The surface this binder covered was a stretch of helix and a neighbouring loop on a response regulator from an unclassified Roseobacter. It offered a mix of greasy, aromatic and charged side chains, and the binder facing it was a nanobody. Every structure and every verdict on binding here came from computation, not from experiment.

The target, which may be one domain of the full protein: MSISVLIVDDNEMDRYLLRRNLAKCSFEIATFEVADGQSAIEYFEERNLRSQREPDRYPPLIIFLDINMPRVDGFEFLERFNEIRAANELESTVIVMFTSSPRQEDKDRSQQWSFVKDFIIKGEFSSEDLNRIILNLGA

The starting nanobody: QVQLQESGGGLVQPGGSLRLSCAASGSTSGIDGMGWYRQPPGKQREWVATIFTDGKILYADSVKGRFAISRDNAKNTVYLQMNDLKPEDTAVYYCNAYRDTRQSWGQGTQVTVSS

Predicted starting complex, target first:
């Protein structure tokens, strides 16, 4: 069973490390990456094209979402994603926050959206943590 | 319990070059990437370059085309060739090593680019 994942993060090193750890999970995972929140919005605005080209990968089950990004940051993306979910059949897509340092204020703010299911600190997670998160999301 | 020892820092004029080395010793089993971060005066530590054991190399945008990272796997040593140095490259340069996402750090070596 293949699980489709979108990684939204402006740091190529952080995206690569996440992808390497996802590859160690017990799941077959297909990943797509965008470098900022604006590109993530555009990804979902192209839904007809992506559904035709990538029917086994779109929509993603899980979005790993960075907070600090240029143009559209993680919180602005959460607001925009909340606005488009029902109209675009994205209710099964969930978000895992993926951030470089834990501020309790950031964690509290992200939890305001019901589709945010977990909060991961960069540099403080393992492939075993990712396995557990994916299992809990009912992949 | 991996020990990382940097060398090769110093004072250099703008446009000049330096080559940093980082030797890993001790518990090196399980390291799958090594690289460099830097901390400019009064700023946060920032990523520079990383090389992974599978050969993947990544550079920060600010150094692409000027810096080159390489690895001698037999010696557990990584090198950072820094060319066309600019005053904004002035920083303490830290070697790091990855096991998955966990990082180990060296003590740092000072690089100063000044005329």
């Amino acid at each position: 069973m293949s699980i489709s994942v979108l990684i939204v993060d402006d740091n190529e090193m952080d995206r690569y490390l996440l992808r390497r750890n996802l590859a160690k999970c017990s799941f077959e995972i297909a990943t797509f990456e965008v470098a900022d929140g604006q590109s993530a919005i555009e990804y979902f605005e192209e839904r007809n094209l992506r559904s035709q080209r990538e029917p086994d990968r779109y929509p993603p089950l899980i979005i790993f979402l960075d907070i600090n990004m240029p143009r559209v940051d993680g919180f602005e993306f959460l607001e925009r994603f909340n606005e488009i979910r029902a109209a675009n059949e994205l209710e099964s897509t969930v978000i895992v926050m993926f951030t470089s340092s834990p501020r309790q204020e950031d964690k509290d703010r992200s939890q305001q959206w019901s589709f945010v299911k977990d909060f991961i600190i960069k540099g403080e997670f393992s492939s075993e943590d990712l396995n557990r998160i994916i299992l809990n999301l009912g992949a | 319990q991996v020990q990382l020892q940097e060398s090769g820092g110093g004072l250099v004029q703008p446009g000049g070059s330096l080559r940093l080395s980082c030797a890993a010793s001790g518990s090196t089993s399980g390291i799958d990437g090594m690289g460099w971060y830097r901390q400019p005066p009064g700023k946060q530590r920032e990523w520079v370059a990383t090389i992974f054991t599978d050969g993947k190399i990544l550079y920060a945008d600010s150094v692409k085309g000027r810096f080159a990272i390489s690895r001698d796997n037999a010696k557990n040593t990584v090198y950072l060739q820094m060319n066309d140095l600019k005053p904004e490259d002035t920083a303490v340069y830290y070697c790091n090593a990855y096991r998955d996402t966990r990082q180990s750090w060296g003590q740092g070596t000072q690089v100063t680019v000044s005329s």

Residues are numbered sequentially along each chain, not by an antibody scheme. At the start, the binder's W47, T50, F52, L58 and Y98 gathered around target M13. Binder D32 formed salt bridges with target R20 and K24, binder D100 also paired with K24, and binder T101 reached the target loop at F125. Each candidate was made from the running best and compared with it.

The first candidate, T53D in CDR2, was predicted to be advantageous. The threonine had made no lasting contact with the target, whereas the aspartate formed a salt bridge with target R20. Binder D100 also settled against target S126. Another negative charge beside the arginine plausibly helped, and this candidate became the running best.

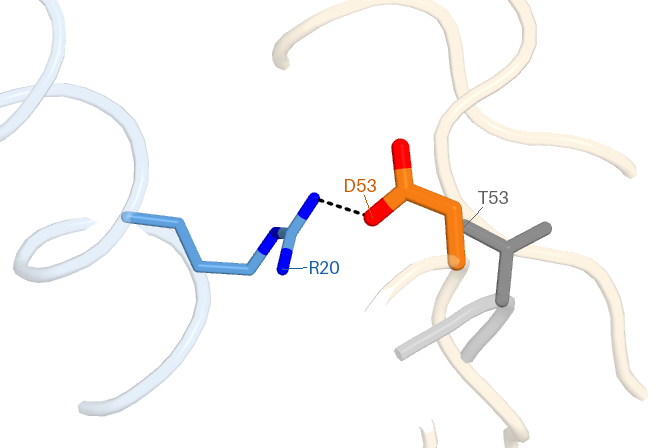
The T53D mutation near target R20, with the old side chain in gray, the new one in orange and the target in blue. The close-ups each come from a single predicted structure, whose polar contacts are dashed; the description keeps to bonds found in a majority of the models.

Next came L58N, also in CDR2, which was predicted to be severely damaging. The leucine had rested against target E12, M13 and Y16. With asparagine there, the complex could no longer be modelled with confidence. A polar amide was probably a poor substitute on this largely greasy patch, and L58 stayed.

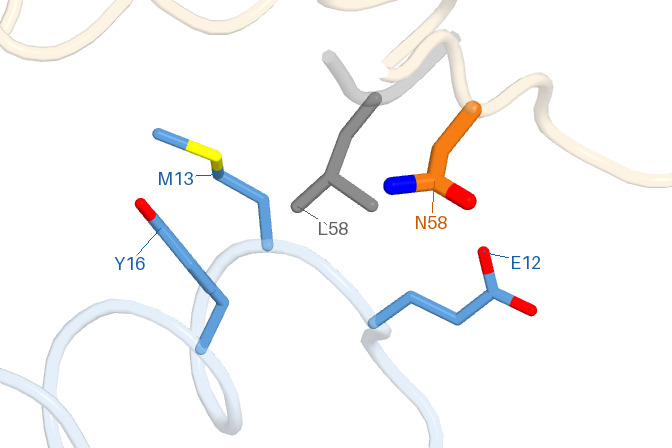
The L58N mutation, with target E12, M13 and Y16.

For F52A, in the same loop, the prediction was heavy damage. The phenylalanine had lain across target M13, Y16, L17 and R20, and the alanine version had no reliable placement on the target. Cutting the ring back to a methyl group presumably left a hollow in the middle of the interface. The mutation was dropped.

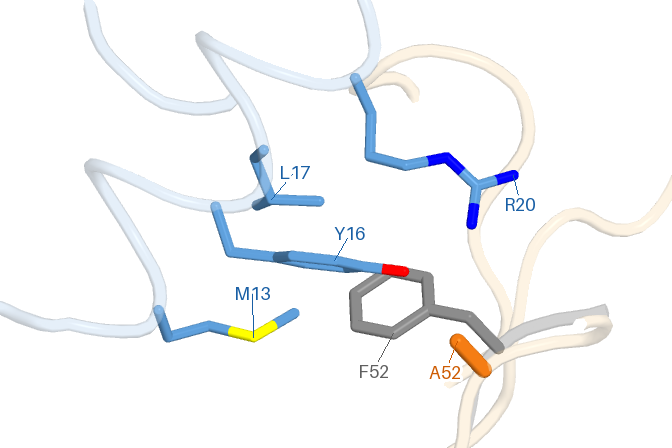
The F52A mutation, with target M13, Y16, L17 and R20.

In CDR3, T101S was predicted to be advantageous. The threonine had leaned on target G123 and F125 and hydrogen-bonded to the F125 backbone. Serine kept those contacts, added hydrogen bonds to the backbone of target G123 and E124, and paired its own backbone with that of F125. Binder D100 also gained contact with target N21. Losing a methyl group may have let the two loops fit more closely, and S101 was carried forward.

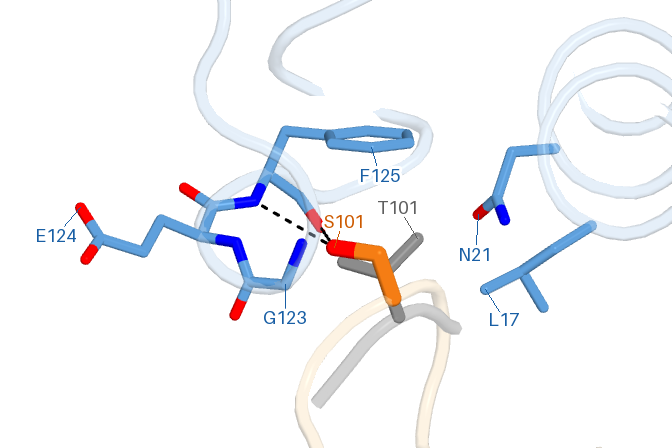
The T101S mutation, with target L17, N21, G123, E124 and F125.

S101G changed the same position again, and it too came out as advantageous in the prediction. The serine's side-chain contacts gave way to direct backbone-to-backbone hydrogen bonds with target G123, E124 and F125. The binder's neighbouring residues joined in, with R102 pairing its backbone with target F125 and Q103 with target G123, although binder D100 lost its contact with target N21. Glycine has no side chain and unusual backbone freedom, which likely allowed CDR3 to lie right along the target's main chain. The running best now carried D53 and G101.

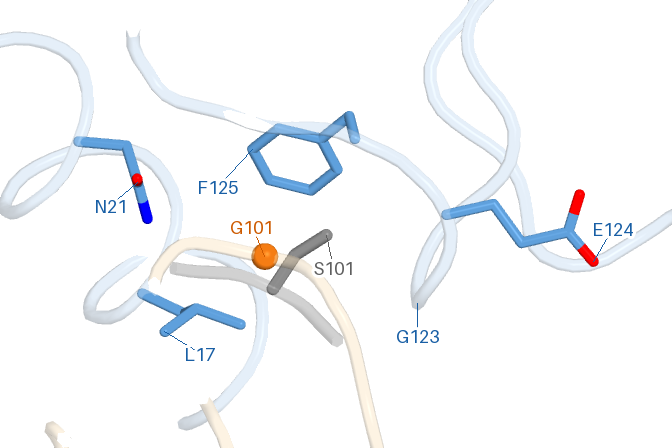
The S101G mutation beside target L17, N21, G123, E124 and F125.

A candidate combining D53Q and Y98K was predicted to be tolerated, with essentially no change. Glutamine only grazed target R20, where aspartate had made a salt bridge. In CDR3, lysine lay against target M13 and L17 as the tyrosine had, probably through the hydrocarbon part of its side chain, and binder F52 picked up contact with L17. Either both mutations mattered little or one offset the other. Neither was kept.

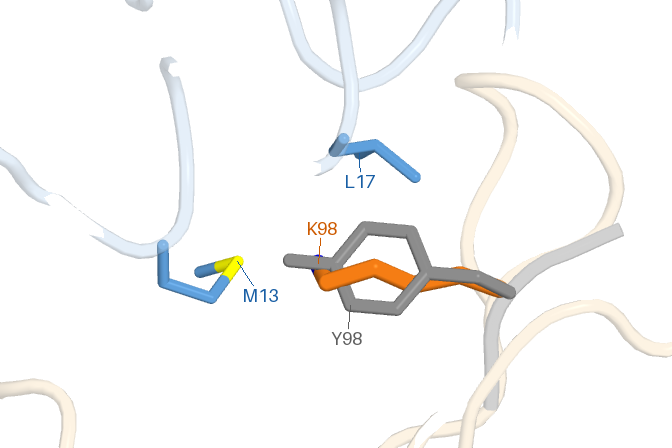
The Y98K mutation, with target M13 and L17.

G101V was predicted to be strongly damaging. Valine touched target L17 and F125, but the glycine's backbone bonds to the target loop disappeared. Next door, binder D100 lost its contact with target S126 and its hydrogen bonds to target S127. A side chain that branches so close to the backbone seemed to hold the loops apart, and the glycine remained.

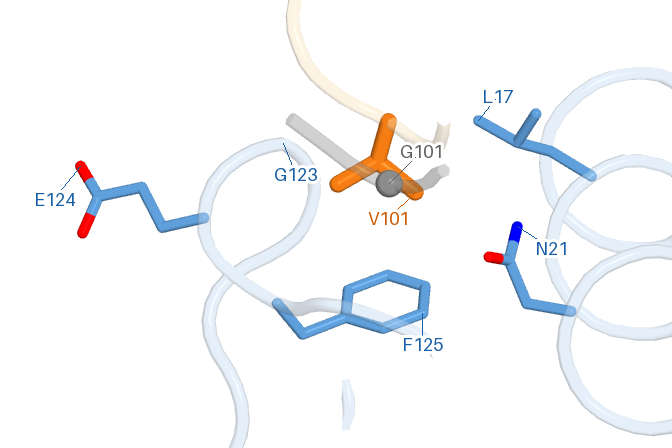
The G101V mutation, with target L17, N21, G123, E124 and F125.

Back in CDR2, the prediction for D54W was severe damage. The aspartate had hydrogen-bonded to target Y16 and formed a salt bridge with target R20. Tryptophan still made a hydrogen bond to Y16 and pressed against both residues, but it could not pair charges. Target R20 also lost its salt bridge with binder D53 and its contact with binder F52, which gained one with target L17. The bulky ring apparently disturbed the whole arrangement around the arginine, and the candidate was set aside.

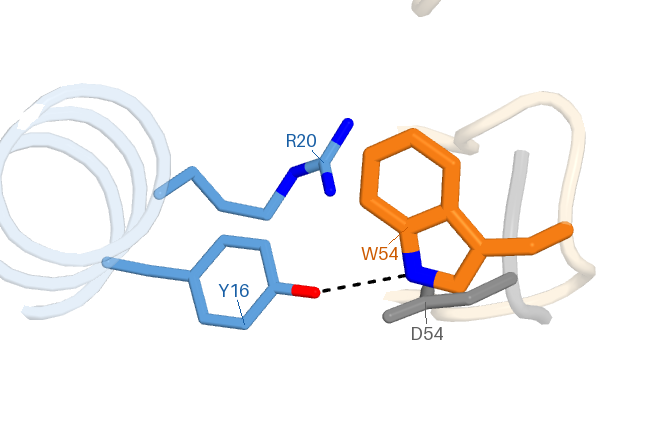
The D54W mutation, with target Y16 and R20.

Together, D32L in CDR1 and G101F in CDR3 were predicted to be damaging. Leucine still touched target R20 and K24, but without the aspartate's salt bridges. Phenylalanine traded the glycine's backbone bonds for a mostly hydrophobic niche made of the target's L17, L18, N21, F98, F125 and L130. Among other shifts, binder D100 lost its salt bridge with target K24, while the backbone of binder R99 gained a hydrogen bond to that lysine. This candidate could not show which mutation was responsible, and neither was retained.

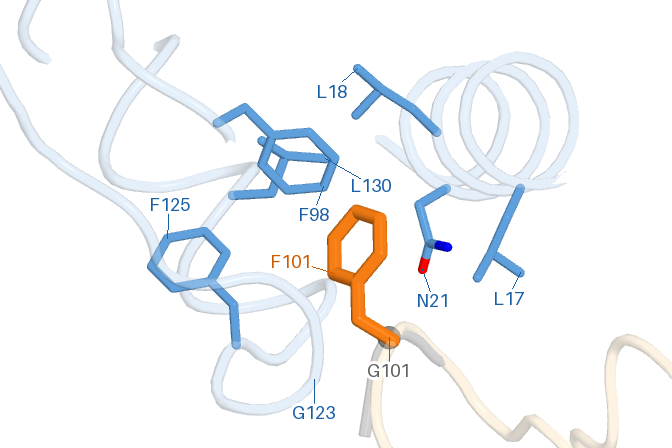
The G101F mutation, with target L17, L18, N21, F98, G123, F125 and L130.

With F52L, the predicted effect was very damaging. In the running best, the phenylalanine touched target M13, Y16 and R20, but leucine reached only Y16. Being hydrophobic was evidently not enough here, and the broad, flat ring probably spanned the helix in a way leucine could not. F52 stayed.

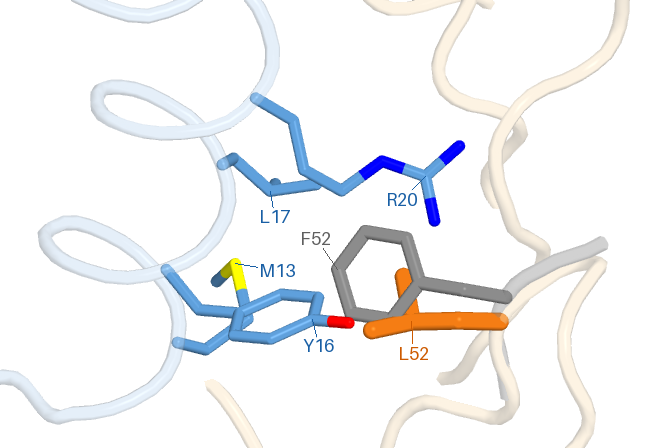
The F52L mutation beside target M13, Y16, L17 and R20.

D53R, a charge reversal, was predicted to be damaging and was not adopted. The salt bridge from this position to target R20 vanished, and the new arginine found no stable partner. Binder D32 also lost its salt bridge with target K24. Neutral glutamine had been tolerated here, albeit alongside another mutation, so repulsion from the target's basic patch may have mattered more than the missing aspartate.

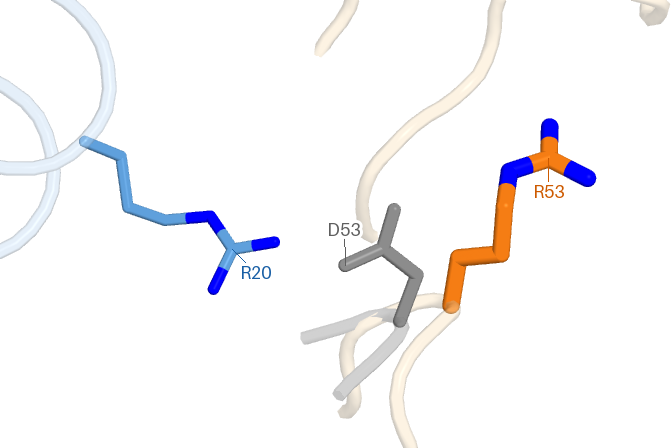
The D53R mutation, with target R20.

G101F was then tried on its own, and the prediction marked it as damaging. The ring again nestled among target L17, L18, N21, F98, F125 and L130, and also touched target G123. However, binder positions 101, 102 and 103 all lost their backbone pairing with the target loop. This mutation was therefore enough to cause a predicted loss without D32L. Its extensive packing may have repaid part of the cost, which would explain why it fared less badly than the smaller valine. The running best kept its glycine.

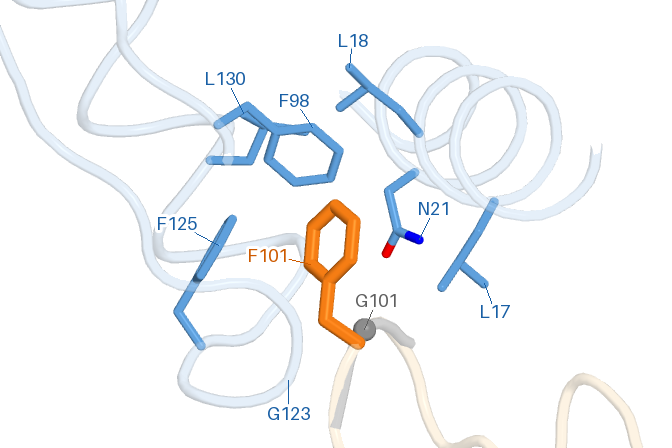
The G101F mutation alone, among target L17, L18, N21, F98, G123, F125 and L130.

Another candidate, F52V, was predicted to be damaging and was discarded. Valine held on to target Y16 and R20 but lost M13, again suggesting that the ring's reach mattered. The setback was milder than with leucine, in keeping with the retained R20 contact, though the contacts did not reveal why the shorter side chain kept it.

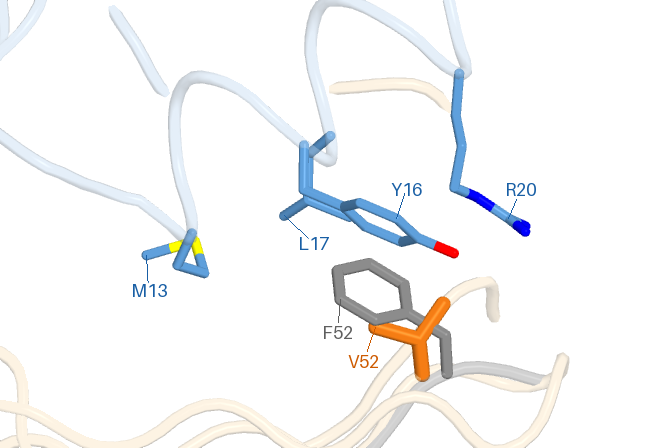
The F52V mutation, with target M13, Y16, L17 and R20.

Pairing K56V in CDR2 with Q103A in CDR3 was predicted to be advantageous. Valine sat against target Y16, as lysine had. Alanine preserved the backbone hydrogen bond to target G123 while giving up the glutamine's packing there, and binder D100 lost its packing against target S127. With no new contacts, the gain had no clear explanation, and neither mutation could be credited separately. Both entered the running best.

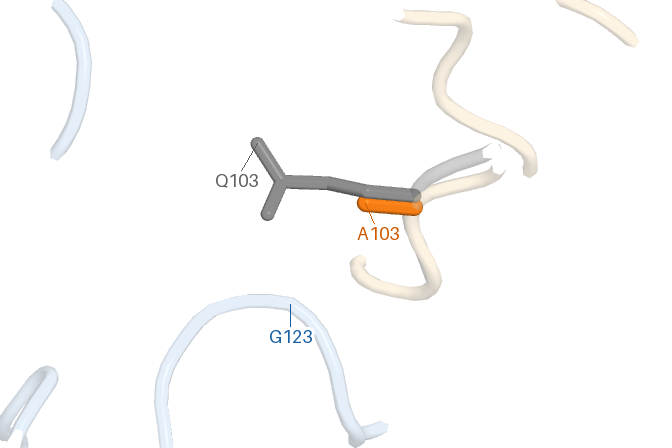
The Q103A mutation, with target G123.

On this updated background, D54W was tried again and was predicted to be highly damaging. As before, tryptophan hydrogen-bonded to target Y16 and lay against Y16 and R20, while binder positions 53 and 54 both lost their salt bridges to R20. This time binder G101 also lost its backbone bonds to target G123 and E124, although binder R102 gained a hydrogen bond to the E124 backbone. The repeat supported the idea that this spot suited a small acidic residue, and D54 stayed.

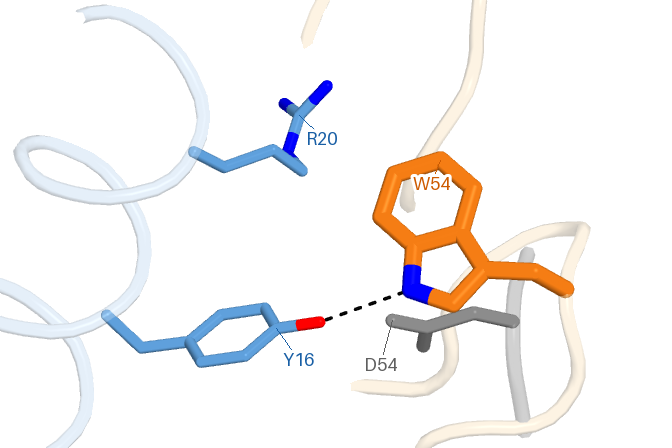
The D54W mutation beside target Y16 and R20.

The best design overall carried T53D, K56V, T101G and Q103A relative to the start. It was predicted to bind far better than the starting nanobody, and its interface was modelled with confidence.

Its sequence: QVQLQESGGGLVQPGGSLRLSCAASGSTSGIDGMGWYRQPPGKQREWVATIFDDGVILYADSVKGRFAISRDNAKNTVYLQMNDLKPEDTAVYYCNAYRDGRASWGQGTQVTVSS

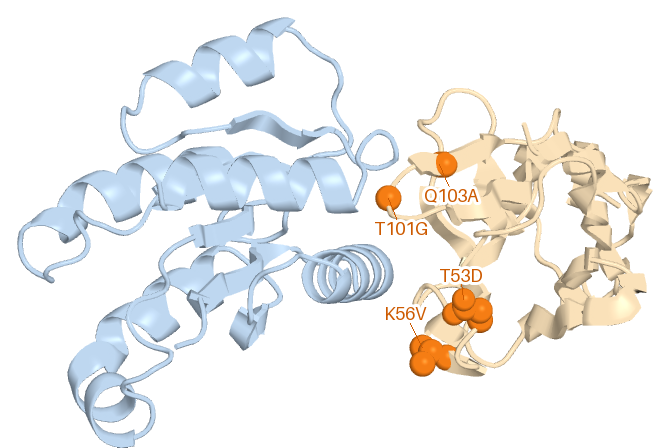
The whole final complex, with the target in pale blue, the binder in pale orange and the side chains that differ from the start as orange spheres.

On the target's helix, the predictions favored hydrophobic cover for M13, Y16 and L17. The binder's aromatic F52 and aliphatic L58 were central to it, supported by Y37, W47, T50, V56 and Y98. Every smaller replacement tried at 52 was damaging, as was a polar one at 58. Position 98 looked more forgiving, though it was changed only as part of a pair.

Around target R20 and K24, the predictions favored acidic side chains, supplied by binder D32, D53, D54 and D100. The direct evidence came from positions 53 and 54, where the things to avoid were a positive charge at 53 and a bulky aromatic ring at 54.

Along the target loop from G123 to F125, the predictions favored backbone pairing with binder positions 101 to 103, flanked by hydrogen bonds from binder D100 to target S127 and a salt bridge from binder R102 to target D129. Glycine served best at 101, and serine did better than threonine. Hydrophobic side chains were the ones to avoid there, since even a ring that reached into the nearby greasy niche did not appear to make up for the lost backbone hydrogen bonds.